# Variants of a minibinder against bacterial oxidized purine nucleoside triphosphate hydrolase

The target is a bacterial oxidized purine nucleoside triphosphate hydrolase.

Target sequence: MRDATLCFPLRGEPPTEILLGFKKVRFGAGKYNGFGGKIEPGETMAEAAIREVREEVGLEIPPEHLRPMARLTFVFQGRPEWNHDVCVFLTTEWAGSPVEGEEMTPRWFPVREIPFDRMWQDDVLWLPLVLNGWRVRGHFTFATDGETLLSWRVERWEGDCDDYNPAAADESTAWA

Starting binder sequence: SKQRLRELGEELERRAREILKELRKQGVKITAAVIVDVAAEAFIQIINSPDFKENSLPLAGLLKELKKKIVKKLVKENQ

Computed backbone of the complex, before any changes:
Amino acid sequence: MRDATLCFPLRGEPPTEILLGFKKVRFGAGKYNGFGGKIEPGETMAEAAIREVREEVGLEIPPEHLRPMARLTFVFQGRPEWNHDVCVFLTTEWAGSPVEGEEMTPRWFPVREIPFDRMWQDDVLWLPLVLNGWRVRGHFTFATDGETLLSWRVERWEGDCDDYNPAAADESTAWA
Amino acid sequence: SKQRLRELGEELERRAREILKELRKQGVKITAAVIVDVAAEAFIQIINSPDFKENSLPLAGLLKELKKKIVKKLVKENQ
């Protein structure tokens, strides 16, 4: 199972706006999402999140301002090469202003107007919980088309993003 | 769609009240913070239930807004 990150910058106190990126190219093109990507060799989840946000929208996030809020597992029927885990971070502190890059066009949305119908189908099940301050873990199964959400489970979560045990993942079939 | 959302809101309130009833039996003091957590747990129970299928996904965000109203109602009742 490969590891990836996802980060959502927020503003307002309490947060009233969320920064999303319109994905212009490759997997997920045509959807809004947070900012993130796969971990590179030698990186922690936090380091990857900081790097991806810098690369995608030009924001520099101090590591102490990343808040891990969700751990998500994605399984794609018939496409095991697409399976991955995501650690989701929120942040309210950064240097710089959002800048459009090659992959993403940044846009602020009111949290009450998040365009879920233009996002991955799972987002509506967990993102509102995270934005309300709840930490969650989720398991999501997508069809072979990579677009249709078939099944899910969401739970309260108190873990962190540094847990990794690939052997134990094979023993965790109770979620199926 | 509006009827389905109303049914989900009623179910969310019912589940939240059941959880509160159990907490009262255990001697837990019912505060606003407890009610917020109970409503979140009720929401999670709904989205994990077999009756909440892919055709209900568009309603999840609207149900979150109803949850906020239900929390306010429950907090007022427990003042």
């Amino acid at each position: 199972m490969r590891d990836a990150t996802l980060c959502f910058p927020l503003r307002g106190e309490p947060p009233t706006e969320i920064l999303l990126g319109f994905k212009k190219v490759r997997f997920g093109a045509g959807k809004y999402n947070g900012f993130g990507g796969k971990i590179e060799p030698g990186e922690t989840m936090a380091e990857a999140a900081i790097r991806e946000v810098r690369e995608e929208v030009g924001l520099e996030i101090p590591p102490e301002h990343l808040r891990p809020m969700a751990r998500l597992t994605f399984v794609f029927q018939g496409r095991p090469e697409w399976n991955h885990d995501v650690c989701v971070f929120l942040t309210t502190e950064w240097a710089g202003s959002p800048v459009e890059g090659e992959e993403m066009t940044p846009r602020w949305f009111p949290v009450r107007e998040i365009p879920f119908d233009r996002m991955w189908q799972d987002d509506v099940l967990w993102l509102p919980l995270v934005l309300n301050g709840w930490r969650v873990r989720g398991h999501f199964t997508f069809a072979t088309d990579g677009e249709t959400l078939l099944s899910w489970r969401v739970e309260r979560w108190e873990g962190d993003c540094d847990d990794y045990n690939p052997a134990a993942a094979d023993e965790s079939t109770a979620w199926a | 769609s509006k009827q389905r959302l109303r049914e989900l809101g009623e179910e969310l309130e019912r589940r939240a009240r059941e959880i509160l009833k159990e907490l009262r039996k255990q001697g837990v003091k019912i505060t606003a913070a407890v009610i917020v957590d109970v409503a979140a747990e009720a929401f999670i129970q709904i989205i994990n239930s077999p009756d909440f299928k892919e055709n209900s996904l568009p309603l999840a965000g609207l149900l979150k807004e109803l949850k906020k109203k239900i929390v306010k109602k429950l907090v007022k009742e427990n003042q």

All structures and outcomes here come from computational prediction, and none from an experiment.

## Charged and nonpolar side chains on helices 2 and 4

The predicted outcome of K64D/E65Q for engagement of the target is a loss relative to the starting design. On binder helix 4, Lys64 originally rests against the target's Pro128, and Glu65 forms a salt bridge with the target's Arg112. Neither replacement keeps a steady contact, and the binder shifts position. Aspartate lacks lysine's long carbon chain and glutamine lacks glutamate's charge, so either could be responsible. The starting design is kept.

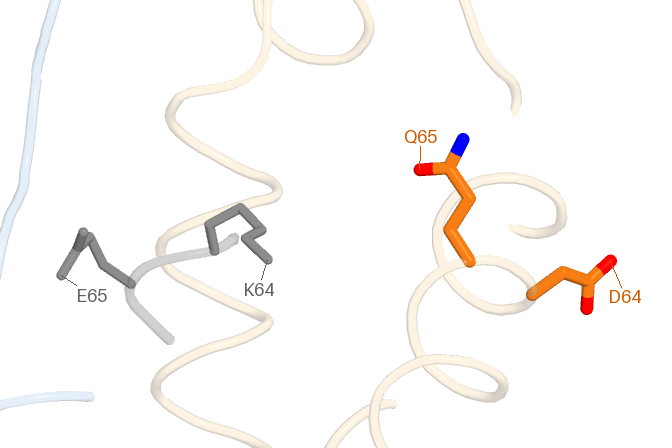
K64D/E65Q, with the old binder laid onto the new pose and no target residue near enough to draw; close-ups show old side chains in gray, new ones in orange and target residues in blue. Here and below, any dashes link polar atoms that lie close in one sampled model; some don't hold up in repeat predictions, and the text doesn't count them.

The expected effect of D37I/E41Q on affinity is strongly detrimental. In the starting binder, Asp37 on helix 2 grazes the target's Trp134 and Arg156, and Glu41 grazes the same arginine. The variant cannot be placed reliably on the target. Both substitutions remove negative charge near a positive side chain, which may matter even where direct contact is slight.

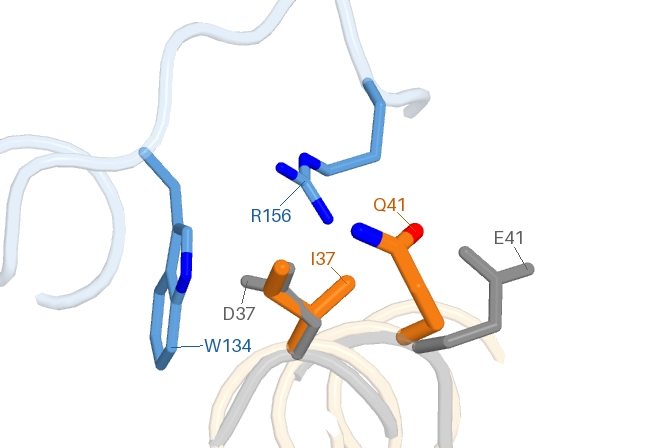
D37I/E41Q laid onto the earlier design's pose, with target residues Trp134 and Arg156.

E41H probably impairs binding severely, according to the prediction. The binder's Glu41 only brushes the target's Arg156, yet replacing it with a mostly neutral ring is enough to leave the binding mode uncertain. Attraction between the acid and the arginine is a possible explanation. A residue with little direct contact is not necessarily free to change.

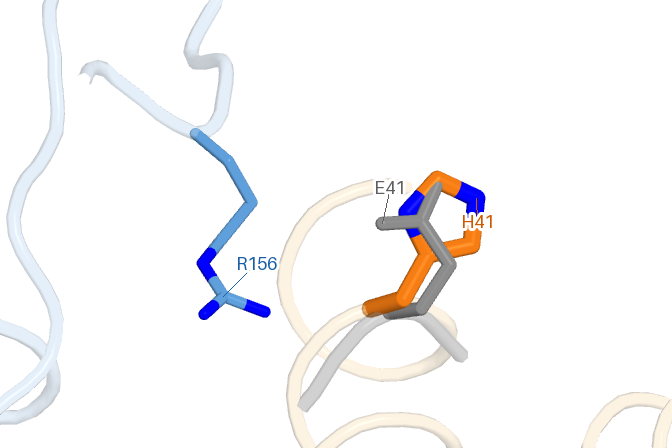
E41H laid onto the earlier design's pose, with the target's Arg156.

For the binder carrying I44L/K68Y, the modelled association with the target is strongly favored over the starting design. On binder helix 2, Ile44 lies against the target's Leu129, whereas Leu44 meets the target's Val154. On helix 4, Lys68 hardly reaches the target's Arg112, whereas Tyr68 settles against it. The binder's Leu57 also gains contact with the target's Gln121.

Leucine branches farther from the backbone than isoleucine and may fit this nonpolar patch better, while tyrosine offers the arginine an aromatic surface in place of a like charge. Their contributions cannot be separated, and both are carried forward in the best design so far.

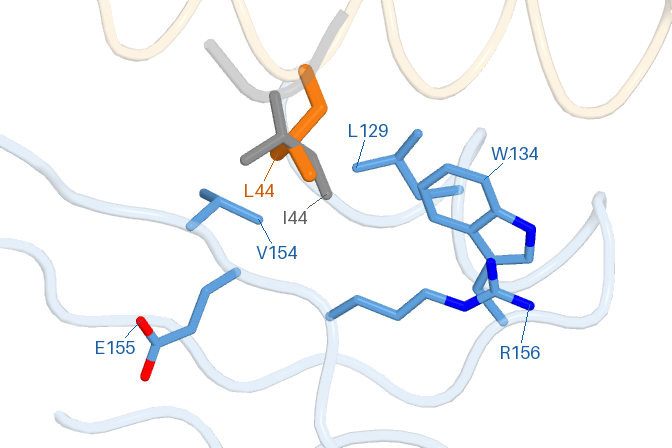
I44L among target residues Leu129, Trp134, Val154, Glu155 and Arg156.

After E65K, the modelled interface is plausibly much less stable. The salt bridge from the binder's Glu65 to the target's Arg112 disappears, and Lys65 finds no lasting partner. The binder's Tyr68 also leaves that arginine, and its Leu57 leaves the target's Trp152. Reversing the charge likely turns attraction into repulsion and unsettles more of helix 4.

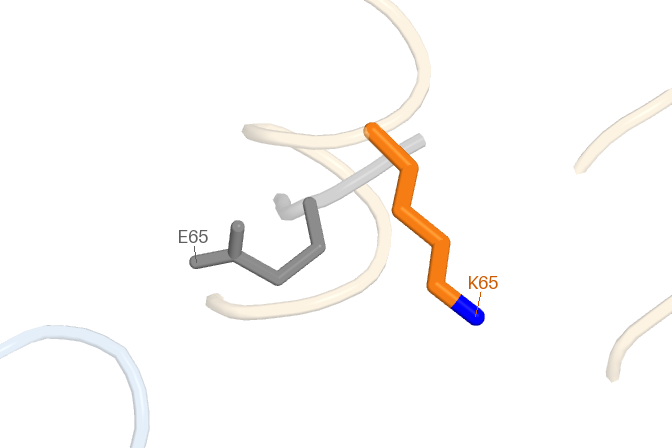
E65K, with the old binder laid onto the new pose and no target residue near enough to draw.

The computed outcome of K64N for engagement of the target is an improvement. The binder's Lys64 contacts the target's Phe116 and Pro128 at this stage, and the shorter Asn64 keeps only the proline. The binder's Leu44 gains the target's Leu129, while its Glu65 loses the salt bridge to the target's Arg112. These mixed changes do not clearly explain the gain, though less positive charge near that arginine may help. Asn64 joins Leu44 and Tyr68 in the best design so far.

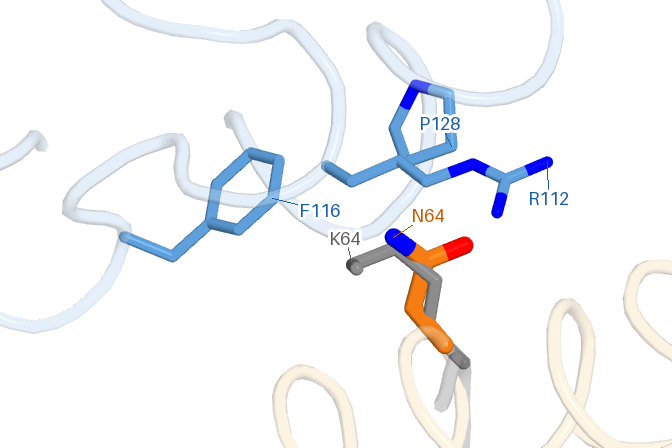
K64N with target residues Arg112, Phe116 and Pro128.

## The target strand from Trp152 to Val154

The predicted effect of V36L/I47L/N48D/K67F on affinity is highly detrimental. The binder's Leu47 retains Ile47's contact with the target's Leu125 and its backbone hydrogen bond to the target's Trp152, but loses the target's Val154. The binder's Asn48 hydrogen-bonds to that valine's backbone, whereas Asp48, with no side-chain amide to act as donor, does not.

The binder's Leu36 and Phe67, replacing residues with only marginal contacts, both lean on the target's Asn132. The binder shifts, and its Asp37 loses a hydrogen bond to that asparagine. A looser hold on the strand may contribute, but no substitution can be singled out.

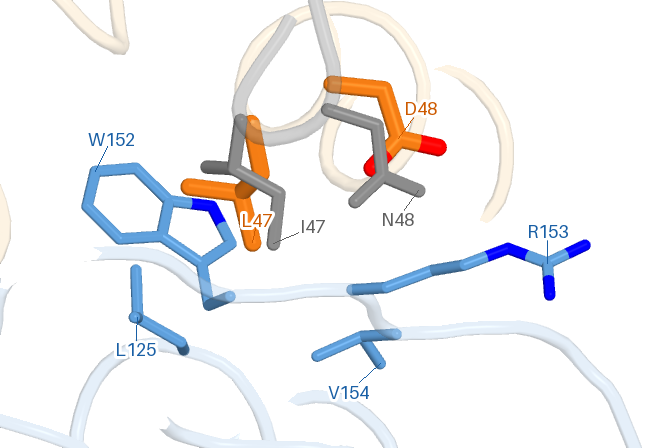
I47L/N48D with target residues Leu125, Trp152, Arg153 and Val154.

## Charges along helix 4

K72D probably impairs predicted binding, and by a wide margin. Neither Lys72 nor Asp72 on binder helix 4 has a persistent target contact. Elsewhere, the binder's Asp37, Leu44 and Leu57 lose packing against the target's Trp134, Leu129 and Gln121, respectively, although its Glu41 gains the tryptophan. The effect appears indirect, and the contacts do not reveal its cause.

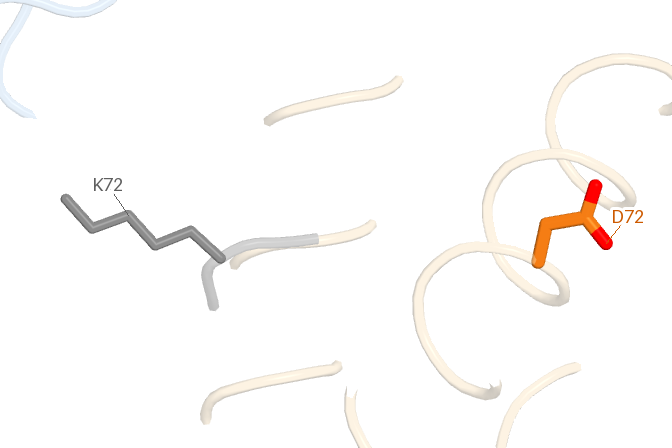
K72D, with the old binder laid onto the new pose and no target residue within drawing range.

For the binder carrying V38A/E65K, the computed association is strongly disfavored relative to the best design so far. Neither Val38 on binder helix 2 nor Glu65 steadily touches the target beforehand, yet the variant has no dependable placement. The charge reversal is the likelier cause, given its earlier result, but the smaller alanine could also alter the binder's own packing.

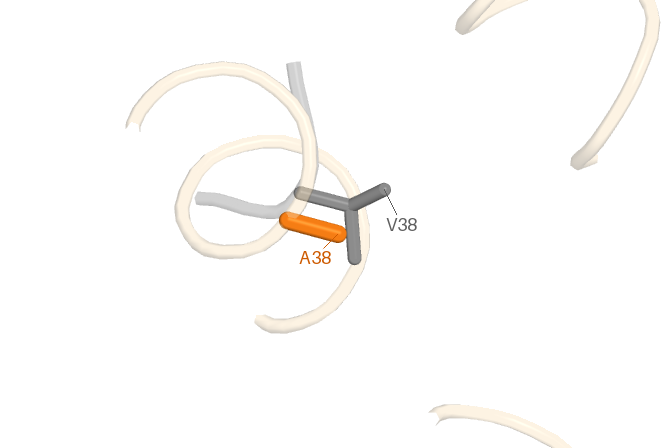
V38A, with no target residue close enough to draw.

With E65K alone, the predicted interface is plausibly far less stable than in the best design so far. The binding mode is again unresolved, so V38A is not needed for the loss. Lysine at binder position 65 is unfavorable whether or not the glutamate it replaces forms a salt bridge, suggesting that charge near the target's Arg112 matters beyond direct pairing.

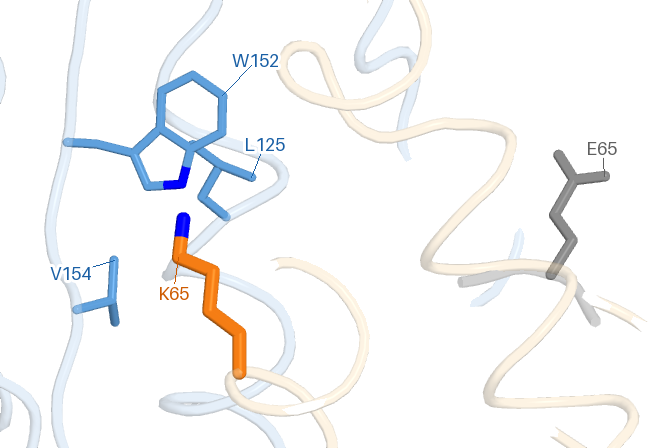
E65K laid onto the earlier design's pose, with target residues Leu125, Trp152 and Val154.

## The target surface from Pro128 to Trp134

The modelled outcome of D37P/L44K for engagement of the target is a large loss. In the best design so far, Asp37 hydrogen-bonds to the target's Asn132 and Trp134 and lies against the tryptophan, while Leu44 covers the target's Leu129 and Val154. No reliable complex emerges for the variant. Proline cannot make those side-chain hydrogen bonds and may distort helix 2, and lysine brings charge to a nonpolar patch. Either could account for the result.

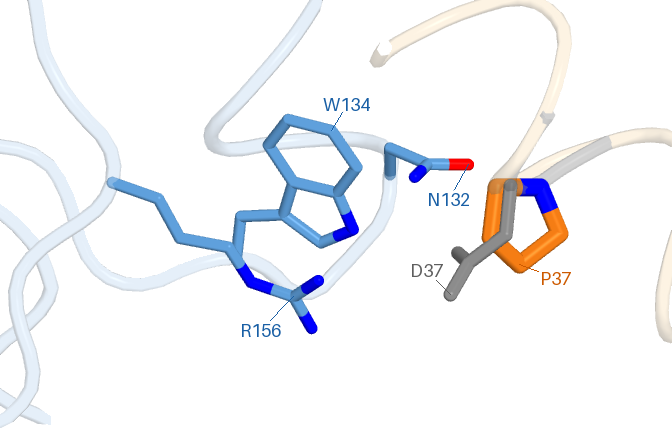
D37P laid onto the earlier design's pose, with target residues Asn132, Trp134 and Arg156.

The expected effect of D37W/A40M/K67E/Y68W on affinity is severely detrimental. The binder's Trp37 gives up the aspartate's hydrogen bonds and rests against the target's Arg156, while its Met40, like Ala40, contacts the target's Trp134. On binder helix 4, Glu67 loses lysine's faint contact with the target's Pro128, and Trp68 loses tyrosine's hold on the target's Arg112. The binder's Lys53 also detaches from the target's Trp152. The new tryptophans may be too bulky for their sites, though neither is tested alone.

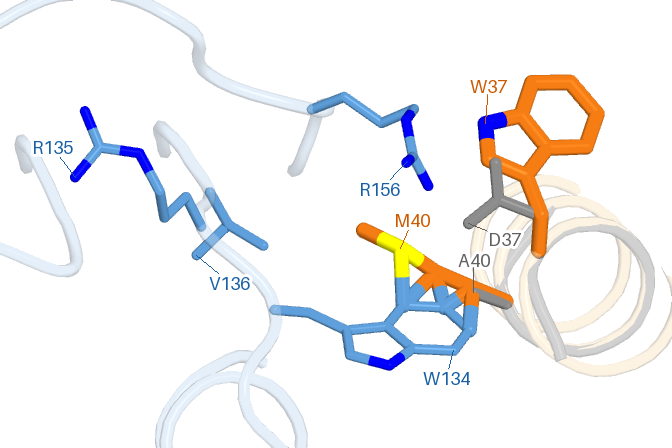
D37W/A40M, with the old binder laid onto the new pose and target residues Trp134, Arg135, Val136 and Arg156.

R14K/I19K/V36E/N64D probably weakens modelled binding greatly. Positions 14 and 19 on binder helix 1 have no steady target contact before or after, and the binder's Glu36, like Val36, only skims the target's Asn132. The binder's Asp64 loses asparagine's contact with the target's Pro128, the binder moves, and its Leu44 and Leu57 shed part of their packing. Aspartate at position 64 has now lost the proline in both variants containing it, although a lysine replacing the binder's nonpolar Ile19 might also disturb the fold.

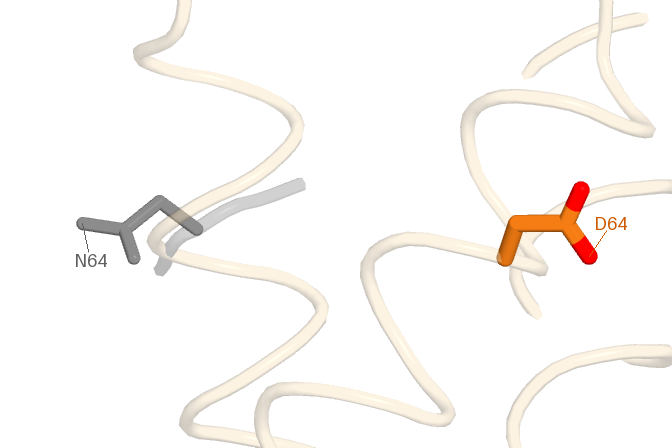
N64D, with the old binder laid onto the new pose and no target residue near enough to show.

For the binder carrying A40M/Y68F, the predicted association is about on par with the best design so far. The binder's Met40 extends beyond alanine's contact with the target's Trp134 to reach Pro128, Leu129 and Asn132 on the same surface. The binder's Phe68 stays against the target's Arg112, suggesting that the tyrosine hydroxyl is dispensable. Meanwhile, the binder's Phe43 gains the target's Leu129 and its Ile47 loses the target's Val154. Broader contact brings no clear advantage, and neither substitution is kept.

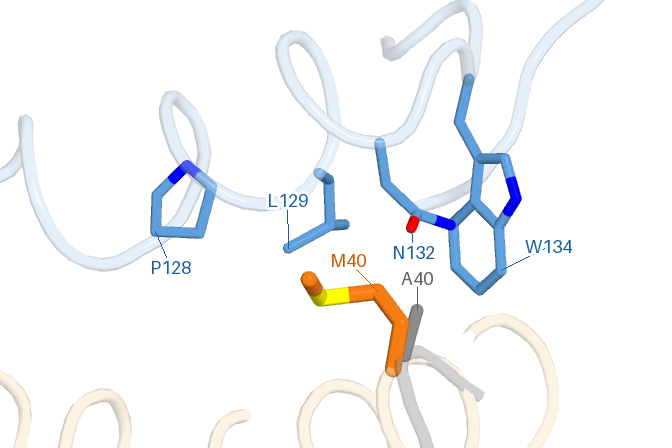
A40M with target residues Pro128, Leu129, Asn132 and Trp134.

After A40L/L44D/I47W/K53F, the computed interface is plausibly much less stable. All the replaced binder residues engage the target: Ala40 at Trp134, Leu44 at Leu129 and Val154, Ile47 at Leu125, Trp152 and Val154, and Lys53 of helix 3 at Trp152. The variant's position is too uncertain to assign new contacts. Burying an aspartate and crowding the nonpolar patch with a tryptophan are both reasonable suspects.

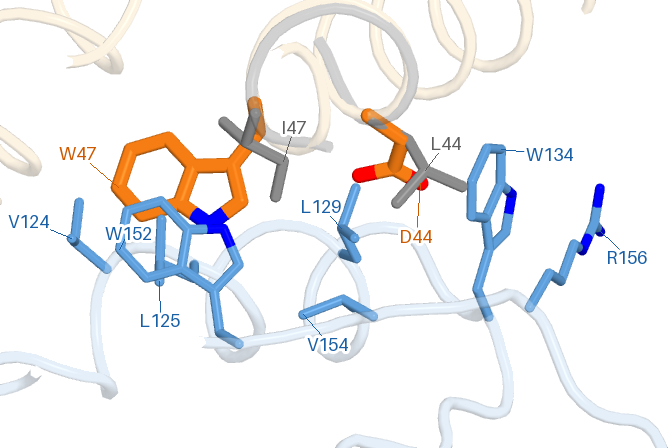
L44D/I47W laid onto the earlier design's pose, with target residues Val124, Leu125, Leu129, Trp134, Trp152, Val154 and Arg156.

The predicted outcome of V36E/A40I for engagement of the target is a steep loss. The binder's Glu36 loses valine's light touch on the target's Asn132, while its Ile40 keeps alanine's contact with the target's Trp134. So small a change in contacts does not explain the result. Since methionine can be accommodated at binder position 40, size alone is an unlikely cause; isoleucine's branching near the backbone or glutamate's charge may be at fault.

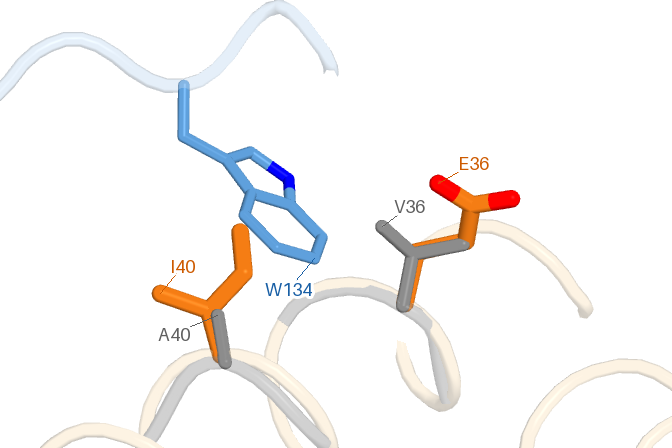
V36E/A40I, with the old binder laid onto the new pose and the target's Trp134.

## The target loops around Pro14 and Arg112

The expected effect of V36R/V38A/L66K/K72D on affinity is beneficial. The binder's Asp72 forms a salt bridge with the target's Arg112, where Lys72 had no steady partner. The binder's Arg36 keeps valine's glancing contact with the target's Asn132 and also brushes the target's Pro14. Binder positions 38 and 66 make no lasting target contact before or after.

K72D alone forms no such bridge and is strongly unfavorable, so its value evidently depends on the accompanying substitutions. They may adjust the binder's packing or offset its change in charge. All four are carried forward in the best design so far.

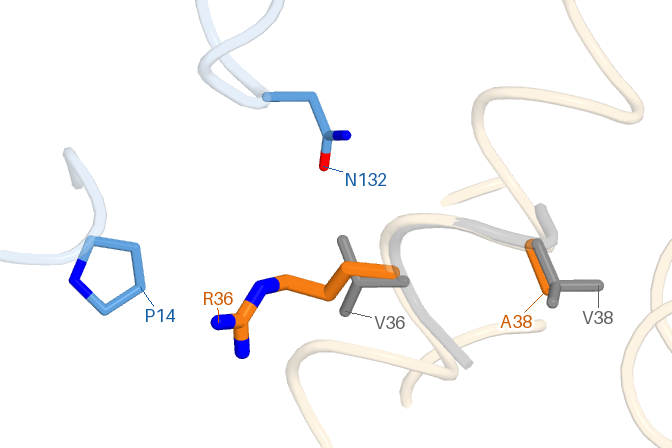
V36R/V38A with target residues Pro14 and Asn132.

N64Y/Y68F probably makes little or no difference to predicted binding. The binder's Tyr64 keeps asparagine's contact with the target's Pro128, reaches the target's Phe116 and hydrogen-bonds to the backbone of the target's Val111. The binder's Phe68 again stands in for tyrosine against the target's Arg112. Elsewhere, the binder's Phe43 gains the proline, but its Asp37 loses the hydrogen bond to the target's Trp134. Gains and losses may cancel, and the variant is not adopted.

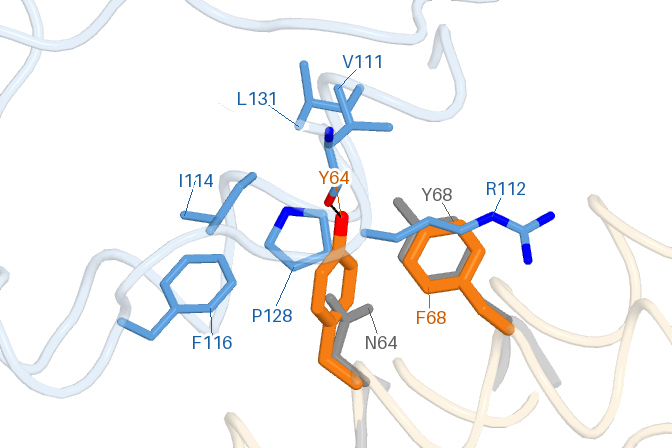
N64Y/Y68F with target residues Val111, Arg112, Ile114, Phe116, Pro128 and Leu131.

## The whole interface

The best design overall carries V36R/V38A/I44L/K64N/L66K/K68Y/K72D. It is predicted to bind far better than the starting design, and its interface is modelled with confidence.

Final binder sequence: SKQRLRELGEELERRAREILKELRKQGVKITAAVIRDAAAEAFLQIINSPDFKENSLPLAGLLNEKKYKIVDKLVKENQ

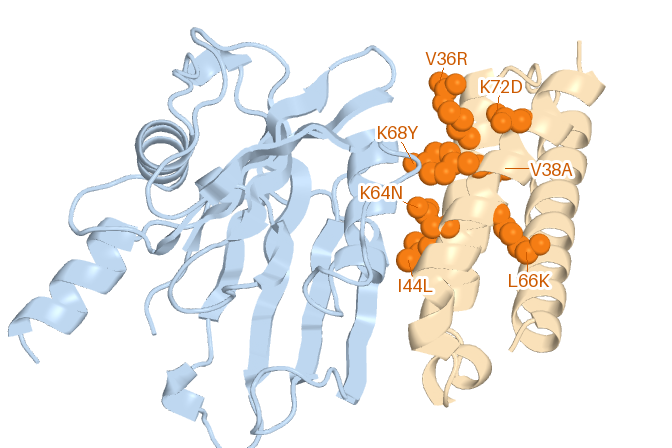
The final complex, with the target in pale blue, the binder in pale orange and side chains that differ from the start as orange spheres.

The predictions favor a nonpolar center, with the binder's Leu44 against the target's Leu129 and Val154, its Ile47 against the target's Leu125, and its Ala60 against the target's Val124. The binder's Leu57 spans the target's Gln121, Leu125, Leu149 and Trp152, and its Phe52 and Lys53 also cover that tryptophan. Hydrogen bonds border this center, from the binder's Asp37 to the target's Asn132 and Trp134, and from its Ile47 backbone, Asn48 and Lys53 to the target strand at Trp152 and Val154.

Facing the target's Arg112, the favored binder has tyrosine or phenylalanine at 68, glutamate at 65, and aspartate at 72, the last only in company with V36R/V38A/L66K. Asparagine is preferred to lysine at binder position 64, with tyrosine apparently tolerated. Position 40 suits alanine or flexible methionine, and position 41 is best left as glutamate.

The clearest substitutions to avoid are E65K, E41H and K72D on its own. With less certainty, because they appear only in combinations, the predictions also disfavor replacing the binder's Asp37, Ile47 or Asn48, or introducing glutamate at 36, isoleucine at 40, charge at 44, aspartate at 64 or tryptophan at 68.